Researcher: The target is an F5/8 type C domain-containing protein from a Planctomycetaceae bacterium: MAGELTPLVLLPRYSTFVGTSTGGAGKEYVTIAMDVTEFERAILNCWRGKLLGTSPTFGLTFQESSDQQTWSTCAGTNVSAYDPGEETEGQASATISKQWFRVKVVLGGTAPAATCWAVGFLERRLS

The starting antibody Fv, numbered sequentially along each chain, is: VH: QVQLVQSGAEVKKPGASVKVSCKASGYTFTDSLLHWVRQAPGQGLEYMGWINLDDGDTNYAQKFQGRVTMTRDTSISTVYMEVRRLRSDDTAVYYCATQPGNDDVWGQGTLVTVSS VL: DIVMTQSPSSLSASVGDRVTITCRASQNIYSFLHWYQHEPGKAPKLLIYAASKLAGGVTSRFSGSGSGTDFTLTISTLQPEDFATYYCLQYLDKILTFGGGTKVDIK

Computed backbone of the complex, before any changes:
């Protein structure tokens, strides 16, 4: 049996990210770090609207850290790039093995924009 | 378009080691993990483990602990998987694959034959 | 590790038959299950992702259902190209596990 589930809003509905109009390297956006010491997994429903801009790209990954300085991608499911001309919704998981947890959004292309959300649950560790 | 291209087939003797490479193109070689899977003749698919492309951290299935080492070279977008102390039952096709999602990409496979 | 019990291990069927393959997980994996089609000498091909969603370019003859611990792959009308081995994969845990496989042979 899974542990107790705690509701989680990582990216509230209609979170909107934009990049520069001149293009260039991808833009990275990160959420505030959360203390997830009590939890072993995040189970998330993620949504991304149609990407705007020229040749747009989008990445949404879950990261963990012991010190909030060095971050690495959680094991589990990444929300990979989907067809930019279509909205996409999918379930994702992230294994938590460190104290700090966040979401990273990477937006590429010229004048890119995306609306997305990531909501779900944290699964409490069983003792 | 993401592609994973693996090194060519190998023939090894028992007790030797083999190192298979997996080169990624069209793939951001960060913010992800790469998985390894093998299939011995007449057997099912067998999961071996993953490497985290961000920091090189690894996690191996219990059967392979102590015999398998995965590494990466981010400068050439390449992951390596090494099996040491080869046995005849390590004869298999070895695959690298991207993280599971709504789509995944698999390498073409590398046949490793272990025979005396 | 999460154990995936796949059945049957093999079956014989004719073109046009309806085929059903099952996987059972040793614990709740929500919908974190893929179905793959595999032919020797080729890389596995994703058919169904997230238990029930059809992968891009895959014919709608394939469908998946289930959540939690019990999952089903269905081929509605078997075609000659569908004779292969099928695997389920759980990807909830940090160590992934495959089912034992189901070989579908021509009768």
């Amino acid at each position: 049996m899974a542990g107790e589930l705690t509701p989680l809003v990582l990216l509230p509905r209609y979170s909107t990210f934009v990049g520069t109009s001149t293009g260039g390297a991808g833009k990275e956006y990160v959420t505030i770090a959360m203390d997830v010491t009590e939890f072993e997994r995040a189970i998330l429903n993620c949504w991304r609207g149609k990407l705007l801009g020229t040749s747009p790209t989008f990445g949404l990954t879950f990261q963990e850290s012991s010190d909030q300085q060095t971050w690495s991608t959680c094991a589990g499911t990444n929300v990979s790039a989907y067809d930019p001309g279509e909205e996409t919704e999918g379930q994702a998981s992230a294994t938590i093995s460190k104290q700090w947890f966040r979401v990273k959004v990477v937006l590429g292309g010229t004048a890119p924009a995306a609306t997305c959300w990531a909501v779900g649950f944290l699964e409490r560790r069983l003792s | 378009q993401v592609q994973l291209v693996q090194s060519g087939a190998e023939v090894k003797k028992p007790g030797a080691s083999v190192k298979v490479s997996c080169k990624a193109s069209g793939y951001t070689f960060t913010d992800s993990l790469l998985h390894w899977v093998r299939q011995a003749p007449g057997q099912g698919l067998e999961y071996m483990g993953w490497i985290n492309l961000d920091d090189g951290d690894t996690n191996y299935a219990q059967k392979f602990q102590g015999r398998v080492t995965m590494t990466r070279d981010t400068s050439i977008s390449t992951v390596y998987m090494e099996v040491r102390r080869l046995r005849s039952d390590d004869t298999a096709v070895y695959y690298c694959a991207t993280q599971p999602g709504n789509d995944d990409v698999w390498g073409q496979g590398t046949l490793v034959t272990v025979s005396s | 590790d999460i154990v995936m019990t796949q059945s049957p291990s093999s079956l014989s069927a004719s073109v046009g038959d309806r085929v059903t393959i099952t996987c059972r997980a040793s614990q709740n994996i929500y919908s974190f299950l893929h179905w793959y089609q595999h032919e020797p000498g080729k890389a596995p091909k994703l058919l169904i992702y997230a238990a029930s969603k059809l992968a891009g370019g895959v014919t709608s003859r394939f469908s998946g259902s289930g959540s939690g611990t019990d999952f089903t792959l269905t081929i509605s009308t078997l075609q000659p190209e569908d004779f292969a081995t099928y695997y389920c994969l759980q990807y909830l845990d940090k160590i992934l596990t495959f089912g034992g496989g189901t070989k579908v042979d021509i009768k």

Modeller: Every structure and effect on binding here is computed, not measured.

Researcher: Would heavy-chain D55W with light-chain Y30W strengthen the grip on the target?

Modeller: No, the predicted grip is far weaker, so the start remains the running best. Heavy-chain D55 hydrogen-bonds to target S72, while light-chain Y30 rests against target I43 and hydrogen-bonds to E123. The mutant cannot be placed reliably, so its contacts offer no explanation.

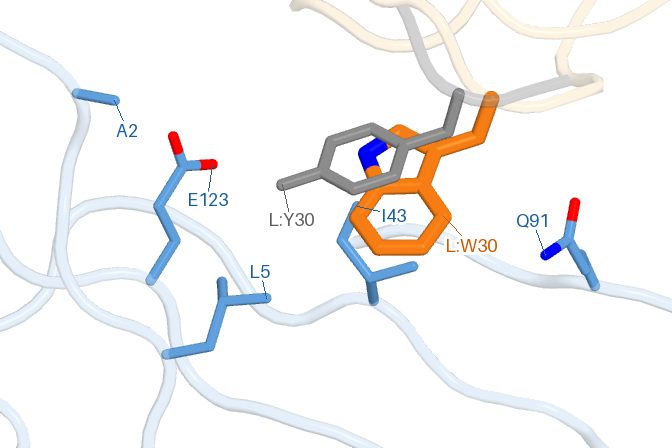
Light-chain Y30W, old side chain gray and new orange, with target L5, I43 and E123 in blue. These views use one predicted model apiece and draw its polar contacts as dashes; the description keeps to bonds found in a majority of the models.

Researcher: Is the light-chain F32L, K53R, D93G mutant worse than the running best?

Modeller: No, it's predicted to be better, and these mutations carry forward. Where lysine only grazes target E89, arginine forms a salt bridge and hydrogen-bonds to its backbone. Leucine keeps phenylalanine's contacts with target I43 and Q91 through S93, and light-chain S31 and Y91 gain hydrogen bonds to target Q91. Together these gains may outweigh losing aspartate's salt bridge to target R41.

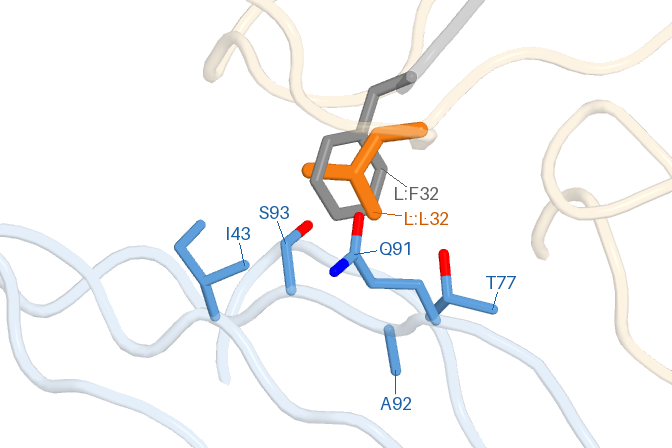
Light-chain F32L with target I43, Q91, A92 and S93.

Researcher: How would you classify binding after heavy-chain P100G and G101L with light-chain I95L?

Modeller: Increased, in the prediction, making this the running best. Heavy-chain G101 hardly reaches the target, whereas L101 lies against target T77, V79, G90 and Q91 and pairs backbones with N78. The flexible neighbouring glycine may help it settle there. Light-chain position 95 makes no lasting contact either way.

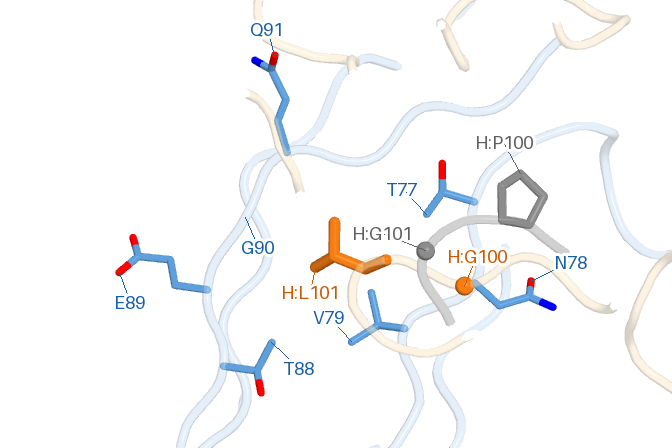
Heavy-chain G101L and P100G with target T77, N78, V79, G90 and Q91.

Researcher: Do light-chain A55Q and L96F improve, impair or maintain binding?

Modeller: They are expected to improve it, and both join the running best. Phenylalanine reaches target G76, which leucine does not hold; lacking a side chain, that glycine plausibly leaves room for a ring. Glutamine only brushes target Y82. Heavy-chain D31, S32 and Q99 gain hydrogen bonds, though L101 loses some packing.

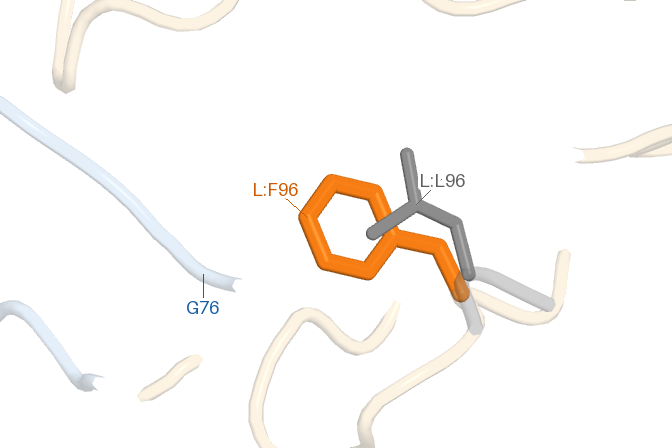
Light-chain L96F with target G76.

Researcher: Are light-chain Y49A, A50L and R53G favourable together?

Modeller: No, they are predicted to be highly unfavourable and are dropped. Alanine loses tyrosine's contact with target T88, and glycine loses arginine's whole hold on target E89. Leucine adds contact with target Q91, apparently too little compensation.

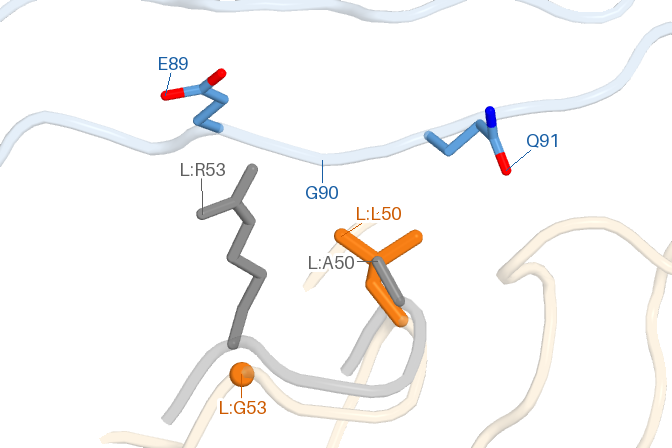
Light-chain A50L and R53G with target E89, G90 and Q91.

Researcher: Better, worse or tie for heavy-chain D103Q with light-chain L92V and K94L?

Modeller: Far worse, as modelled, so the running best stands. Glutamine loses aspartate's hydrogen bond to target S80, and heavy-chain D31 and S32 lose hydrogen bonds too. Yet valine still meets target R41, adding a backbone hydrogen bond, and leucine still meets target T95. The contacts don't fully explain so large a drop.

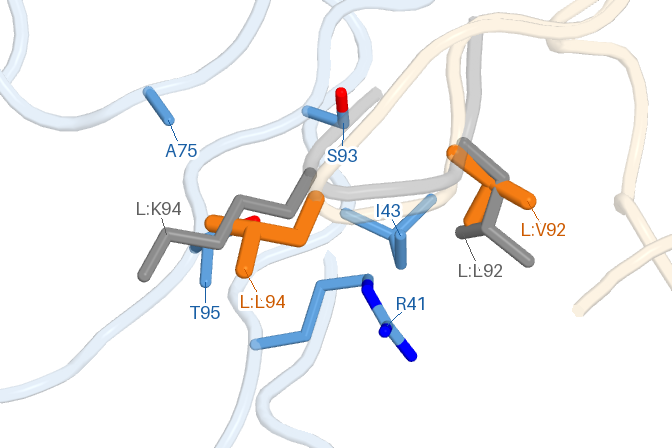
Light-chain L92V and K94L with target R41 and T95.

Researcher: Would heavy-chain D31Q and D103V strengthen the grip?

Modeller: No, they weaken the predicted grip and are not kept. Neutral glutamine gives up aspartate's salt bridge to target K104 and hydrogen bond to Q63. Valine trades a hydrogen bond to target S80 for contact with Y82. Either polar loss could matter.

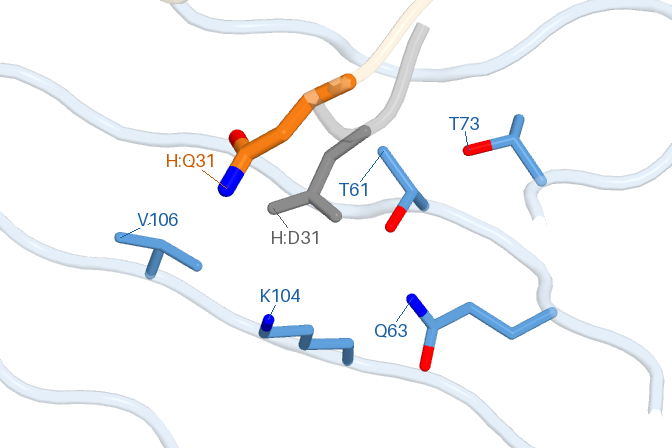
Heavy-chain D31Q with target Q63 and K104.

Researcher: Is the mutant with heavy-chain Q99Y and light-chain L92Y worse than the running best?

Modeller: No, they're computed to be comparable, and the running best stays. The heavy-chain tyrosine loses glutamine's hydrogen bonds to target C74, G76 and N78. The light-chain tyrosine keeps contact with target R41, reaches I43, and adds hydrogen bonds to R41 and E123. Gain and loss may cancel.

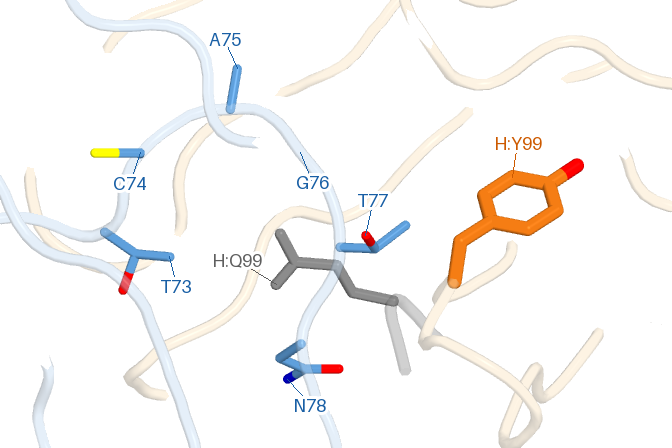
Heavy-chain Q99Y with target C74, G76, T77 and N78.

Researcher: How would you classify binding after light-chain L32F, Y49K and G56R?

Modeller: Sharply decreased, by prediction, so none is kept. Lysine loses tyrosine's contact with target T88, arginine finds no stable partner, and phenylalanine touches the same residues as leucine. Removing the tyrosine ring may contribute, as may contacts lost by heavy-chain D31 and S32.

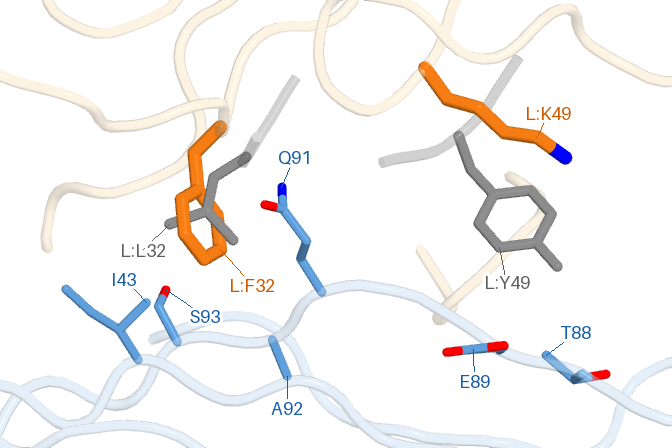
Light-chain L32F and Y49K with target I43, T88, Q91 and S93.

Researcher: What is your estimate for heavy-chain Q99D and L101H with light-chain L32F?

Modeller: They are expected to impair binding greatly and are discarded. Aspartate loses glutamine's network along target C74 to N78, perhaps because its shorter side chain cannot donate hydrogen bonds. Histidine still bonds to target N78 but loses leucine's contact with G90. Phenylalanine keeps the existing partners.

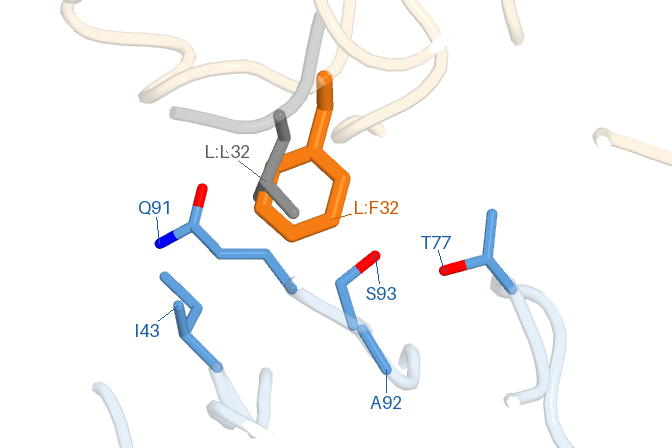
Light-chain L32F with target I43, Q91, A92 and S93.

Researcher: Is heavy-chain Q99Y with D104F a favourable change?

Modeller: No, it is modelled as unfavourable and is left behind. Tyrosine leans on target T77 without glutamine's hydrogen bonds, and phenylalanine loses aspartate's contact with target Y82. An aromatic neighbour does not guarantee ring stacking.

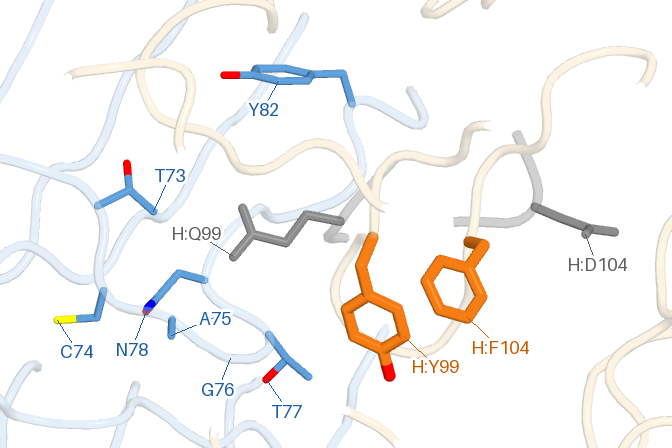
Heavy-chain Q99Y and D104F with target G76, T77, N78 and Y82.

Researcher: Better, worse or tie for heavy-chain D31Y and N102Y with light-chain Y49F?

Modeller: Worse, in the prediction, so nothing carries forward. Heavy-chain Y31 meets target N78 but forfeits the K104 salt bridge. Heavy-chain Y102 swaps a hydrogen bond to target T88 for one to the C46 backbone and makes broader contact, while light-chain F49 only skims target T88. The binder also shifts, making the cause hard to assign.

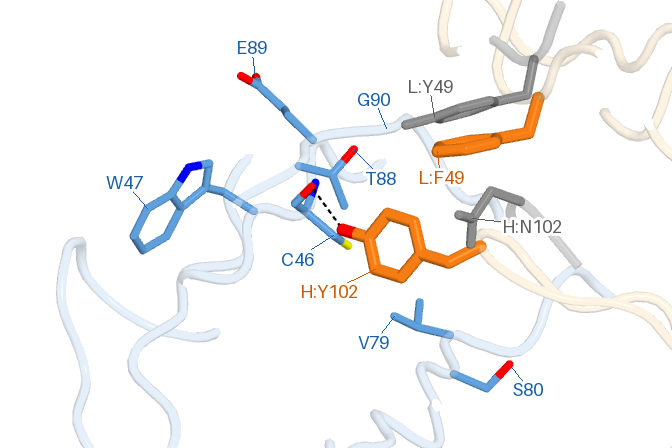
Heavy-chain N102Y and light-chain Y49F with target C46, V79, T88 and E89.

Researcher: Would heavy-chain D31N and N102D tighten the grip?

Modeller: No, the computed grip weakens, and the running best holds. Asparagine hydrogen-bonds to target K104 but loses the salt bridge and the Q63 bond, suggesting charge matters there. The new aspartate preserves the contacts with target T88, while heavy-chain Q99 loses its bonds to the target backbone.

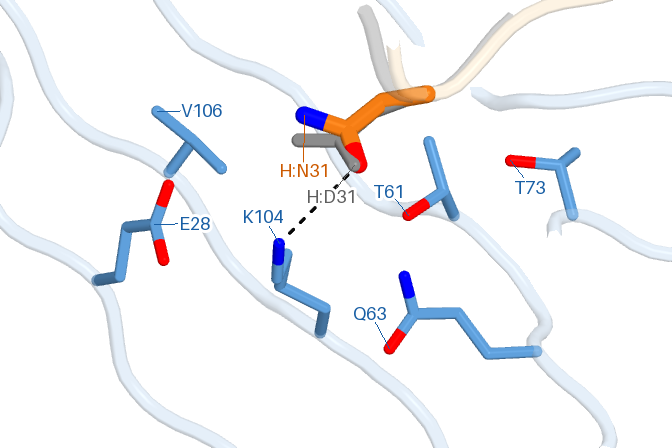
Heavy-chain D31N with target Q63 and K104.

Researcher: Is the mutant with heavy-chain D31E and D55A plus light-chain L32I worse than the running best?

Modeller: Yes, it's predicted to be worse and is set aside. Glutamate keeps the charge yet loses the bridge to target K104 and sits near the similarly charged target E28, so length probably matters too. Isoleucine loses leucine's contact with target A92, and heavy-chain position 55 is marginal before and after.

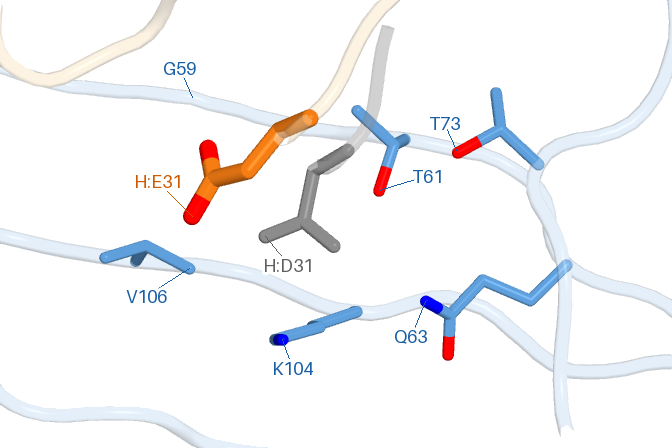
Heavy-chain D31E with target T61, Q63 and K104.

Researcher: Which design is best overall?

Modeller: The one carrying heavy-chain P100G and G101L with light-chain F32L, K53R, A55Q, D93G, I95L and L96F, predicted to bind far better than the start: VH: QVQLVQSGAEVKKPGASVKVSCKASGYTFTDSLLHWVRQAPGQGLEYMGWINLDDGDTNYAQKFQGRVTMTRDTSISTVYMEVRRLRSDDTAVYYCATQGLNDDVWGQGTLVTVSS VL: DIVMTQSPSSLSASVGDRVTITCRASQNIYSLLHWYQHEPGKAPKLLIYAASRLQGGVTSRFSGSGSGTDFTLTISTLQPEDFATYYCLQYLGKLFTFGGGTKVDIK

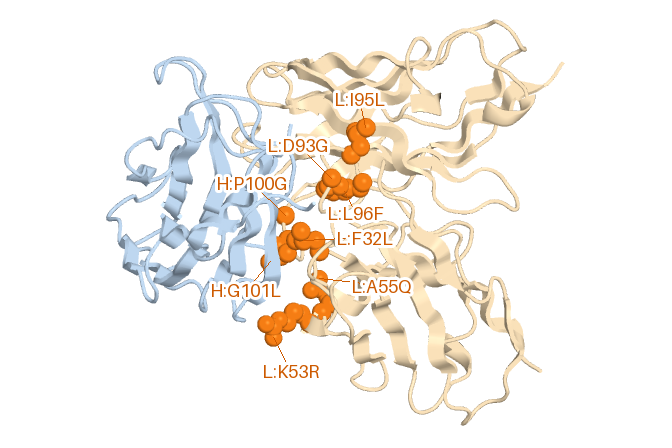
The final complex, target pale blue and binder pale orange, with side chains changed from the start as orange spheres.

Researcher: What does this target want from a binder?

Modeller: The mutations come in groups, so individual preferences are inferred. The predictions favor a short acid at heavy-chain 31 for target K104, and glutamine at heavy-chain 99 to hydrogen-bond along the target's C74 to N78 loop. They also favor heavy-chain G100 and L101 beside target N78, followed by small polar side chains, heavy-chain N102, D103 and D104, facing target T88, S80 and Y82.

Against the target's strands, they favor light-chain Y30 and L32 at target I43, light-chain Y49 at target T88, and a positive light-chain R53 at target E89. An aromatic light-chain F96 suits target G76.

They argue against replacing heavy-chain D31 or light-chain Y49, even conservatively, against stripping away light-chain R53, and against trading well-placed hydrogen bonds for bulk alone.